Mutational analysis of a minibinder against an Mrr-like N-terminal domain protein

The target is the restriction system protein Mrr-like N-terminal domain-containing protein of a Crocinitomicaceae bacterium.

Target sequence: MDSREQLQKSLVCMSLKTFIMSVPKQEDAFYPLLDVLAHGKPMWYENMRKRAKEKHFMHLDSIDLIATHSNGQPLLLNRMGWAKINLCIAGFIRTPARDVVQITEAGLAIWKRGTCGWKDLHATAEWQQKMGSEMPK

Starting binder: MTLELTLNGLEATVTQSKPPDEDGEDEDYPYVELNVIVKTDDKDRAIAVFDRIRARLGPDAQSMEVEDLGDGRFREILVPPASAVPGLLDQ

Structure prediction before any mutation:
């Protein structure tokens, strides 16, 4: 058994667990995405992501290199992508063209409250219509 | 499981995966990832294939940004409408 290999695997495993626990969750990205879109104009998806990283998640590059989703994407990038998708489902963001995103009036109203969590998404009529047979129990 | 396709003269594959588990609190969450990979070095041709597949999923489908994998492949993660998910890759 290679002791250096065993030690290296252990150090990587512990570092990844600590890093994954500190990686912002999907819910933690809801408000940051709305915030960078709050100017109200259409915006490239890449620029939304870049500005959210710069303003709210200054260590994204380290996170991208260390923690990965099972599909191979950096974990935070995947979570921001899903945060955007779920904000779209709830009607807070729309996509007027390929790779273009824009906050809606409903998204601006939530943004003005200063926070956005799963309860805010689940409360929308848009969410309940799309998820009604699978969410309420 | 992997579905293999030829679209616009290009080889493509589709693999399904789950959204990230954030404490396992929504076991009934219906949306999934379709990881679509197109073998080409031409981004515009890859986008045309992605757009064809997305059109088959319907107007309510969602997507993430197109990724250059750096080895003659592009990926886009597509998210079908919840109504389209059962049996999507079963043929």
């Amino acid at each position: 058994m290679d002791s250096r290999e065993q030690l290296q695997k252990s150090l990587v495993c512990m570092s990844l667990k600590t890093f994954i626990m500190s990686v912002p969750k999907q819910e933690d990205a809801f408000y940051p995405l709305l915030d960078v879109l709050a100017h109200g104009k259409p915006m490239w998806y890449e620029n939304m992501r870049k500005r959210a990283k710069e303003k709210h998640f200054m260590h994204l590059d380290s996170i991208d290199l260390i923690a990965t989703h099972s599909n191979g994407q950096p974990l935070l990038l995947n979570r921001m992508g899903w945060a955007k998708i779920n904000l779209c489902i709830a009607g807070f963001i729309r996509t007027p063209a390929r790779d273009v995103v824009q906050i809606t009036e409903a998204g601006l109203a939530i943004w003005k409250r200063g926070t956005c969590g799963w309860k805010d998404l689940h409360a929308t009529a848009e969410w309940q219509q799309k998820m009604g047979s699978e969410m309420p129990k | 499981m992997t579905l293999e396709l030829t679209l616009n003269g290009l080889e493509a594959t589709v693999t399904q995966s789950k959204p990230p588990d954030e404490d396992g609190e929504d076991e009934d969450y219906p949306y999934v990832e379709l990881n679509v990979i197109v073998k080409t070095d031409d981004k515009d041709r890859a986008i045309a294939v992605f757009d064809r597949i997305r059109a088959r999923l319907g107007p309510d489908a969602q997507s993430m940004e197109v990724e250059d994998l750096g080895d003659g492949r592009f990926r886009e993660i597509l998210v079908p409408p919840a109504s389209a998910v059962p049996g999507l890759l079963d043929q």

All structures and effects on binding are computational predictions, not measurements.

1. The binder mutations Ile47Asp and Glu65Asp together are predicted to improve binding. Helix residue 47 still lies against target Arg98 and now adds a salt bridge to it. The shorter strand residue Asp65 keeps the salt bridge to target Arg49, hydrogen-bonds to Gln73 and escapes the like-charged Glu46. Better charge matching probably helps, and this variant becomes the template.

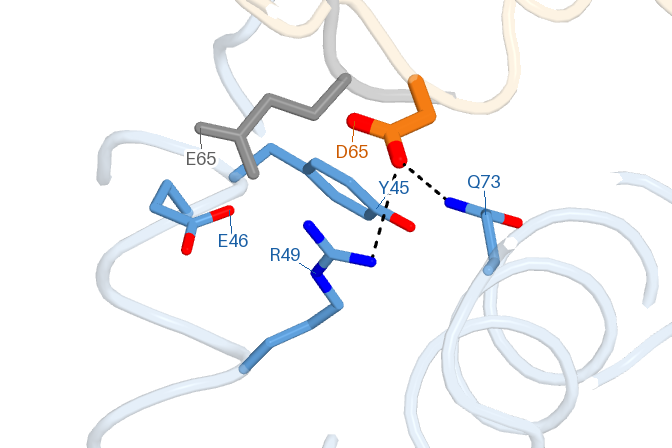
Glu65Asp near target Tyr45, Glu46, Arg49 and Gln73, with the old side chain gray, the new one orange and target residues blue. Here and below, any dashes link polar atoms that lie close in one sampled model; the text counts only contacts that most of the models share.

2. With Lys18Asp and Pro81Arg, both in binder loops, predicted binding is stronger. Residue 18 trades a backbone hydrogen bond to target His69 for backbone and side-chain bonds to Ser70. Arg81 reaches the backbone of target Lys130, whereas proline only grazed Glu134. Either change could be responsible, and both enter the template.

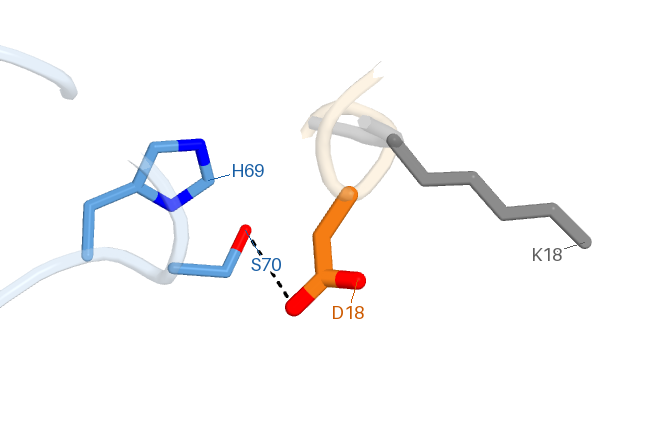
Lys18Asp beside target His69 and Ser70.

3. Asp21Ser with Tyr31Lys makes predicted binding much weaker. Loop residue 21 exchanges its salt bridge to target Arg79 for a backbone hydrogen bond. Tyr31 covers target Trp82, Ile89 and Met131, but lysine touches only Trp82, plausibly because a flexible, charged chain suits this hydrophobic patch poorly. The template is kept.

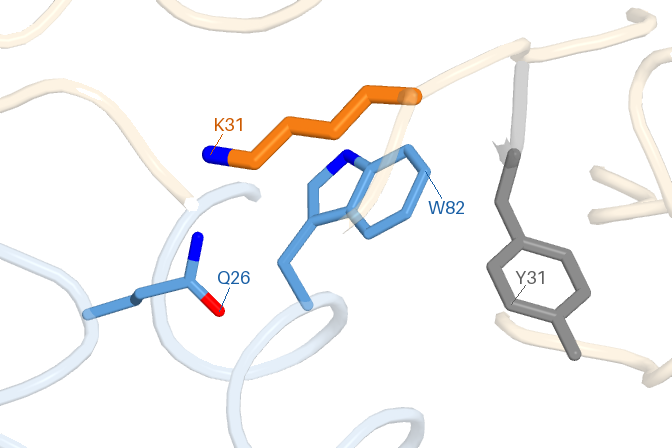
Tyr31Lys near target Gln26 and Trp82, with the old binder overlaid on the new pose.

4. Gln62Ile and Ser63Met, neighbours on a binder strand, are predicted to impair binding severely and are dropped. Ile62 adds target Ile89 to the existing Ile85 contact, while Met63 keeps the backbone bond to Lys84 and reaches Arg98 and Asp99. These added contacts do not explain the loss.

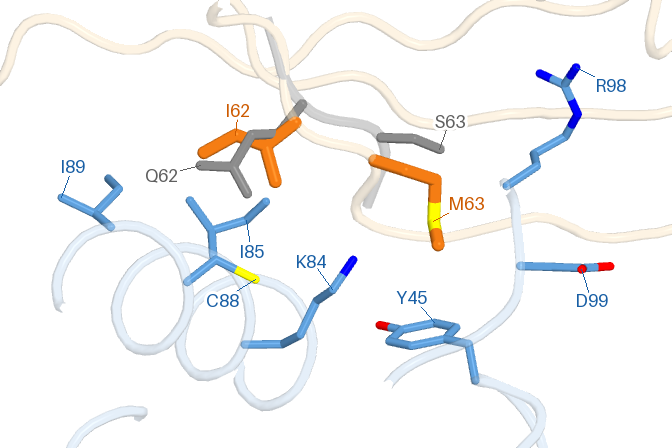
Gln62Ile and Ser63Met among target Lys84, Ile85, Ile89, Arg98 and Asp99.

5. Predicted binding is far weaker with Ser17Thr and Met64Gln, so neither is retained. Thr17 settles against target Asn71, which serine hardly reached. On the strand, Met64 rests against target Gly81, Trp82 and Ile85, whereas glutamine loses the latter two. A polar amide probably serves this nonpolar helix face badly.

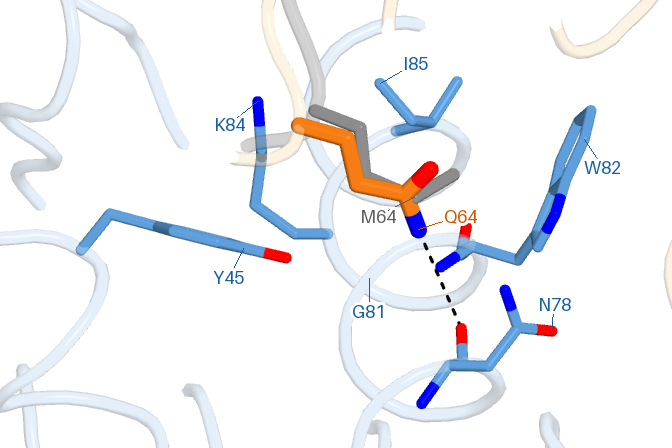
Met64Gln facing target Gly81, Trp82 and Ile85.

6. Tyr29Met combined with Glu76Arg is predicted to impair binding greatly, and the template stands. In the template, loop residue Tyr29 contacts target Trp82 and Met131 and hydrogen-bonds to Asn86, while strand residue Glu76 pairs with Arg98. The variant cannot be placed reliably, so its contacts are unknown, although an arginine facing Arg98 would presumably be repelled.

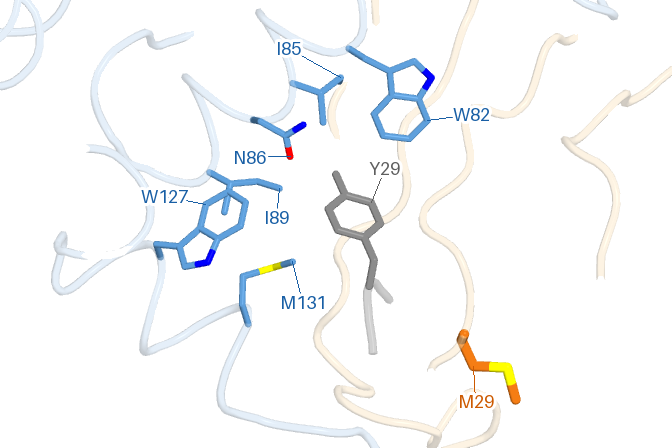
Tyr29Met near target Trp82, Asn86 and Met131, with the variant superposed on the template's pose.

7. The strand mutations Glu33Tyr and Asp65Tyr give much weaker predicted binding and are discarded. Glu33 hydrogen-bonds to target His69, Asn71, Asn78 and Trp82; tyrosine keeps only the bonds to the asparagines. Tyr65 still meets target Tyr45 and Gln73 but cannot form the Arg49 salt bridge. A ring may fit poorly where the carboxylate of Glu33 accepts bonds from several directions.

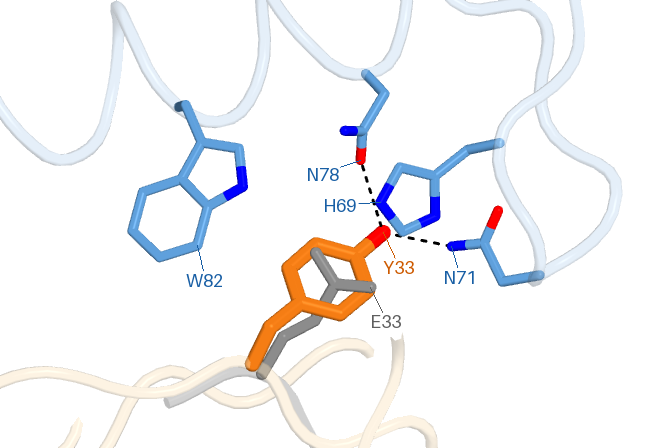
Glu33Tyr amid target His69, Asn71, Asn78 and Trp82.

8. Under Pro20Leu and Arg81Glu, predicted binding weakens sharply, leaving the template unchanged. Leucine touches target Trp82 as proline does. Glu81 forfeits the bond to the backbone of target Lys130, and binder Asp18 disengages from Ser70. Altered loop shape or the charge reversal could matter, but the contacts do not settle the cause.

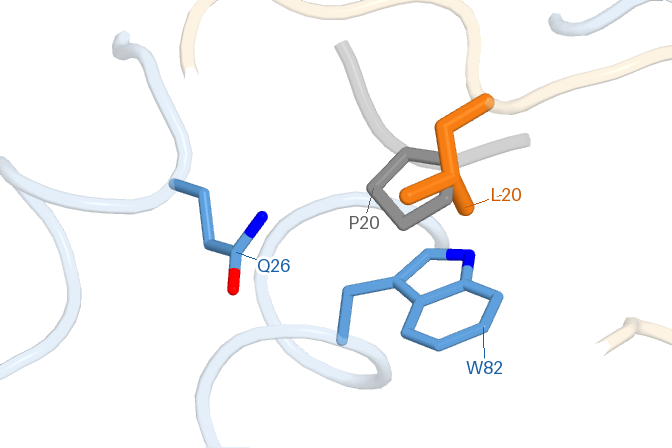
Pro20Leu near target Gln26 and Trp82.

9. Phe50Ile with Val66Ala leaves predicted binding essentially unchanged and is not adopted. Helix residue 50 loses only a marginal contact with target Arg98. On the strand, alanine largely withdraws from target Arg98 and Asp99, suggesting that valine's contact with this charged loop contributes little.

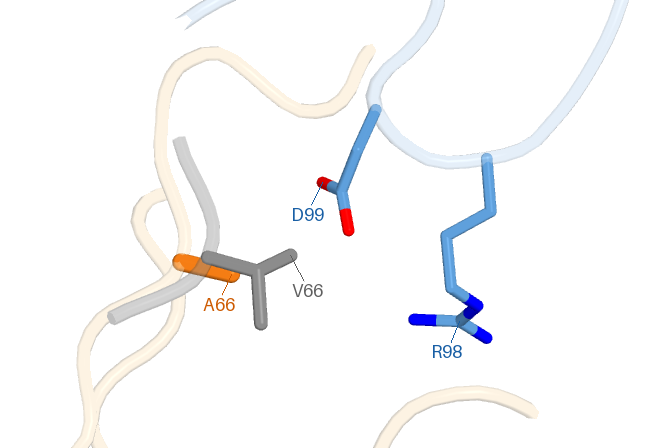
Val66Ala opposite target Arg98 and Asp99.

10. Tyr29Phe and Glu33Gln are predicted to impair binding, and the template remains. Phenylalanine stays against target Trp82 and Met131 but lacks the hydroxyl that bonds to Asn86. Glutamine keeps the bonds to target Asn78 and Trp82 but loses His69 and Asn71, and binder Asp18 leaves Ser70. Even conservative mutations appear costly when they thin this hydrogen-bond network.

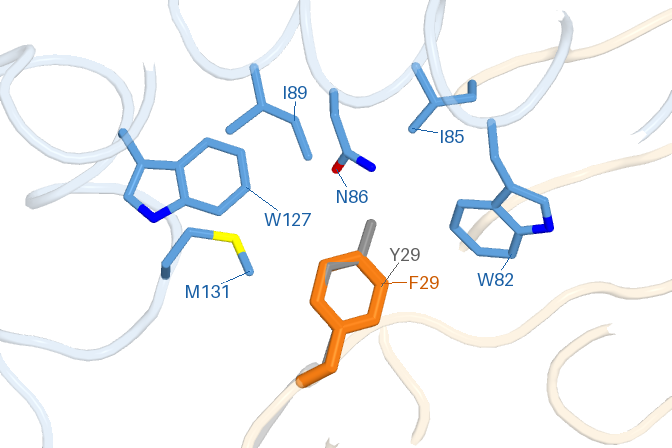
Tyr29Phe beside target Trp82, Asn86 and Met131.

11. Predicted binding is weaker for Glu33Asp with Arg75His, which are set aside. Asp33 touches target Trp82 but makes none of glutamate's hydrogen bonds, suggesting that reach matters as well as charge. His75, also on a strand, loses arginine's bond to the backbone of target Asn71.

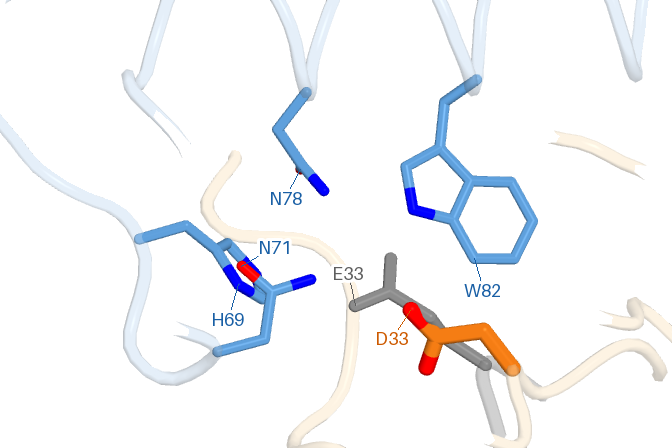
Glu33Asp near target His69, Asn71, Asn78 and Trp82.

12. The loop mutations Ser17Ile and Val32His have little effect on predicted binding and are not carried forward. Ile17 leans against target His69 and Asn71, while residue 32 remains peripheral to Trp82. Binder Asp18 loses Ser70, a contact that is either dispensable or offset by gains such as a salt bridge from binder Asp23 to target Lys25. Tolerance of a branched residue at 17 points toward Met64Gln as the problem in step 5.

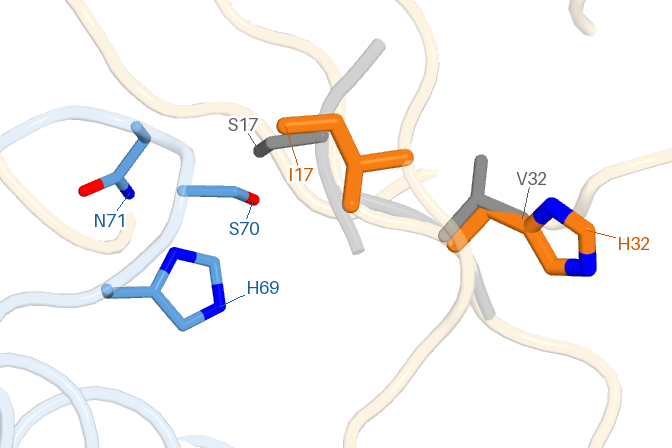
Ser17Ile and Val32His, with target His69, Ser70 and Asn71.

13. With Asp51Tyr and Asp65Gly, predicted binding is about the same, and the template is retained. Helix residue 51 gives up its salt bridge to target Arg98, and Gly65 loses the bonds to Arg49 and Gln73. Binder Asp47 and Glu76 may suffice for Arg98, and removing Asp65 also removes a like charge near target Asp99.

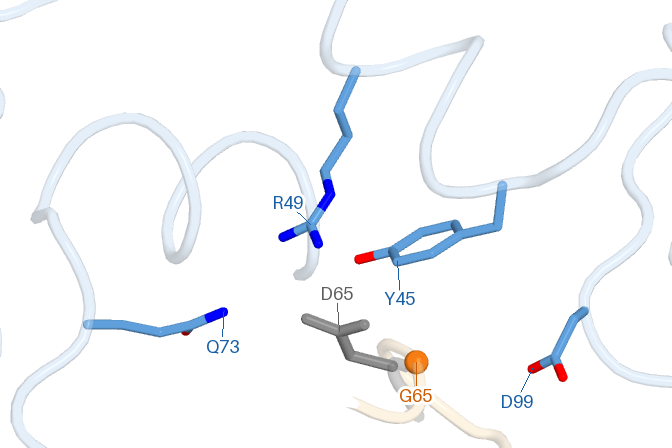
Asp65Gly near target Tyr45, Arg49, Gln73 and Asp99.

14. Met64Phe plus Asp65Trp makes no appreciable difference to predicted binding, so the template stays. Phe64 loses a backbone bond to target Tyr45 but covers Gly81, Trp82 and Ile85 and adds Asn78, consistent with a hydrophobic preference here. Trp65 replaces polar bonds with packing against target Tyr45, Arg49 and Asp99. This tolerance makes Glu33Tyr the likelier liability in step 7.

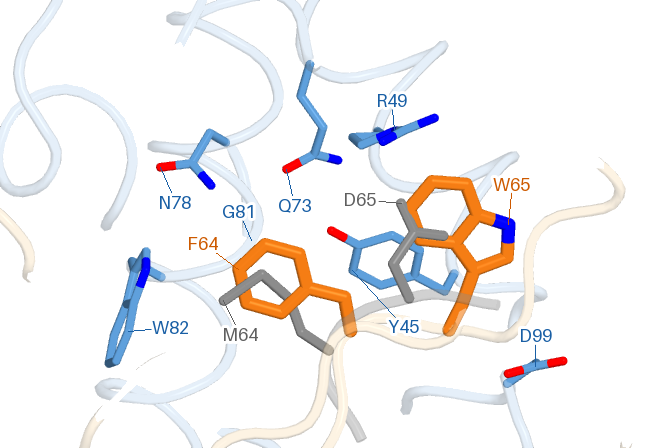
Met64Phe and Asp65Trp against target Tyr45, Arg49, Gly81 and Trp82.

15. Asp21Asn and Val79Leu yield far weaker predicted binding and are rejected. Neutral Asn21 loses the salt bridge to target Arg79, as serine did in step 3. Strand residue Leu79 still touches target Trp82 and Ile85, but the binder shifts and its Asp18 leaves Ser70. The lost charge or the added bulk could account for this.

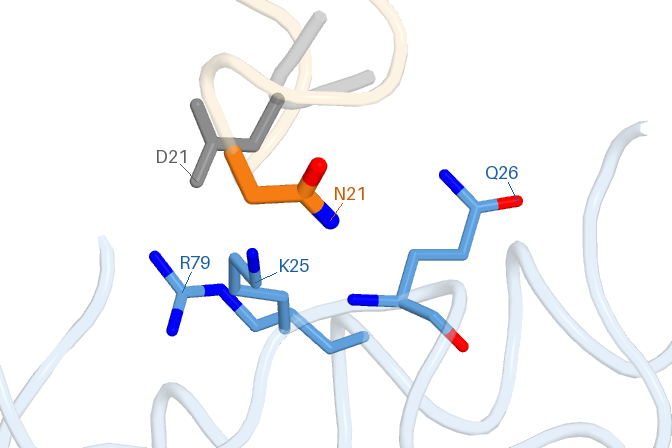
Asp21Asn near target Lys25, Gln26 and Arg79.

16. Predicted binding holds steady with Pro20Met and Arg81Leu, which are not taken up. Met20 preserves the contact with target Trp82, while Leu81 has no lasting partner and binder Asp18 loses its bonds to Ser70. Similar losses occurred in step 8, so that decline more likely reflects something particular to Leu20 or Glu81.

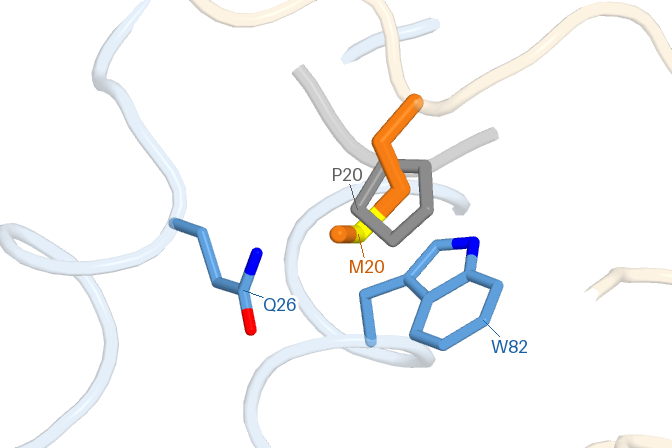
Pro20Met near target Gln26 and Trp82.

17. Glu33Tyr paired with Glu76Lys is predicted to impair binding strongly, and the template is kept. Tyr33 here touches target Trp82 without any hydrogen bonds. Lys76 swaps the salt bridge to target Arg98 for one to Asp99, which apparently does not compensate for the combined losses.

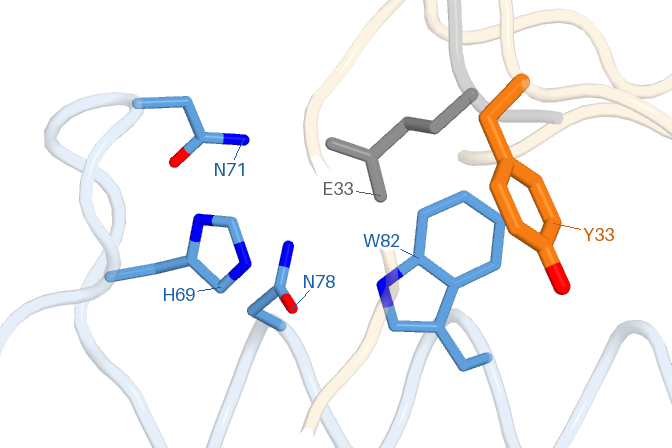
Glu33Tyr alongside target His69, Asn71, Asn78 and Trp82.

The best design is the template from step 2, carrying Lys18Asp, Ile47Asp, Glu65Asp and Pro81Arg. Its interface is modelled with confidence, and its predicted binding is stronger than that of the starting binder.

Final sequence: MTLELTLNGLEATVTQSDPPDEDGEDEDYPYVELNVIVKTDDKDRADAVFDRIRARLGPDAQSMDVEDLGDGRFREILVPRASAVPGLLDQ

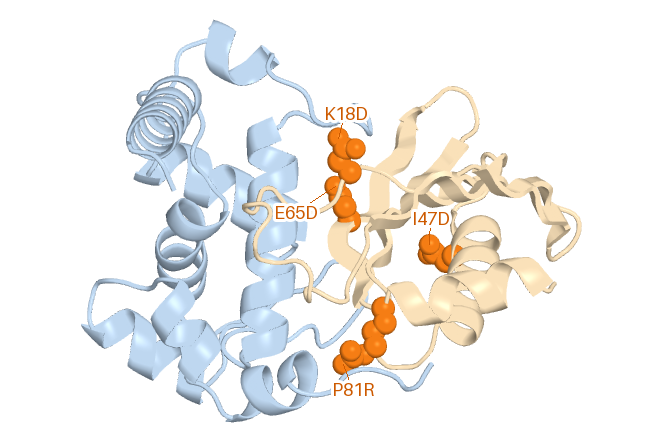
The final complex, with the target pale blue, the binder pale orange and the mutated side chains as orange spheres.

Because every step pairs mutations, individual preferences remain inferences. The predictions favor covering the hydrophobic surface formed by target Trp82, Ile85, Ile89 and Met131 with tyrosines at binder positions 29 and 31, methionine or phenylalanine at 64, and valine at 79. Beside this patch they favor Glu33, whose length and charge suit target His69, Asn71, Asn78 and Trp82, and the Tyr29 hydroxyl for target Asn86. They also favor acids facing the target's arginines: Asp21 for Arg79, and Asp47 and Glu76 for Arg98.

Binder positions 17, 32, 50, 51, 65 and 66 appear more permissive. The predictions argue against lysine at 31, glutamine at 64, neutralizing 21, a positive charge at 76, or replacing Glu33. The pairs Gln62Ile with Ser63Met and Pro20Leu with Arg81Glu are likewise disfavored, although their contacts do not show why.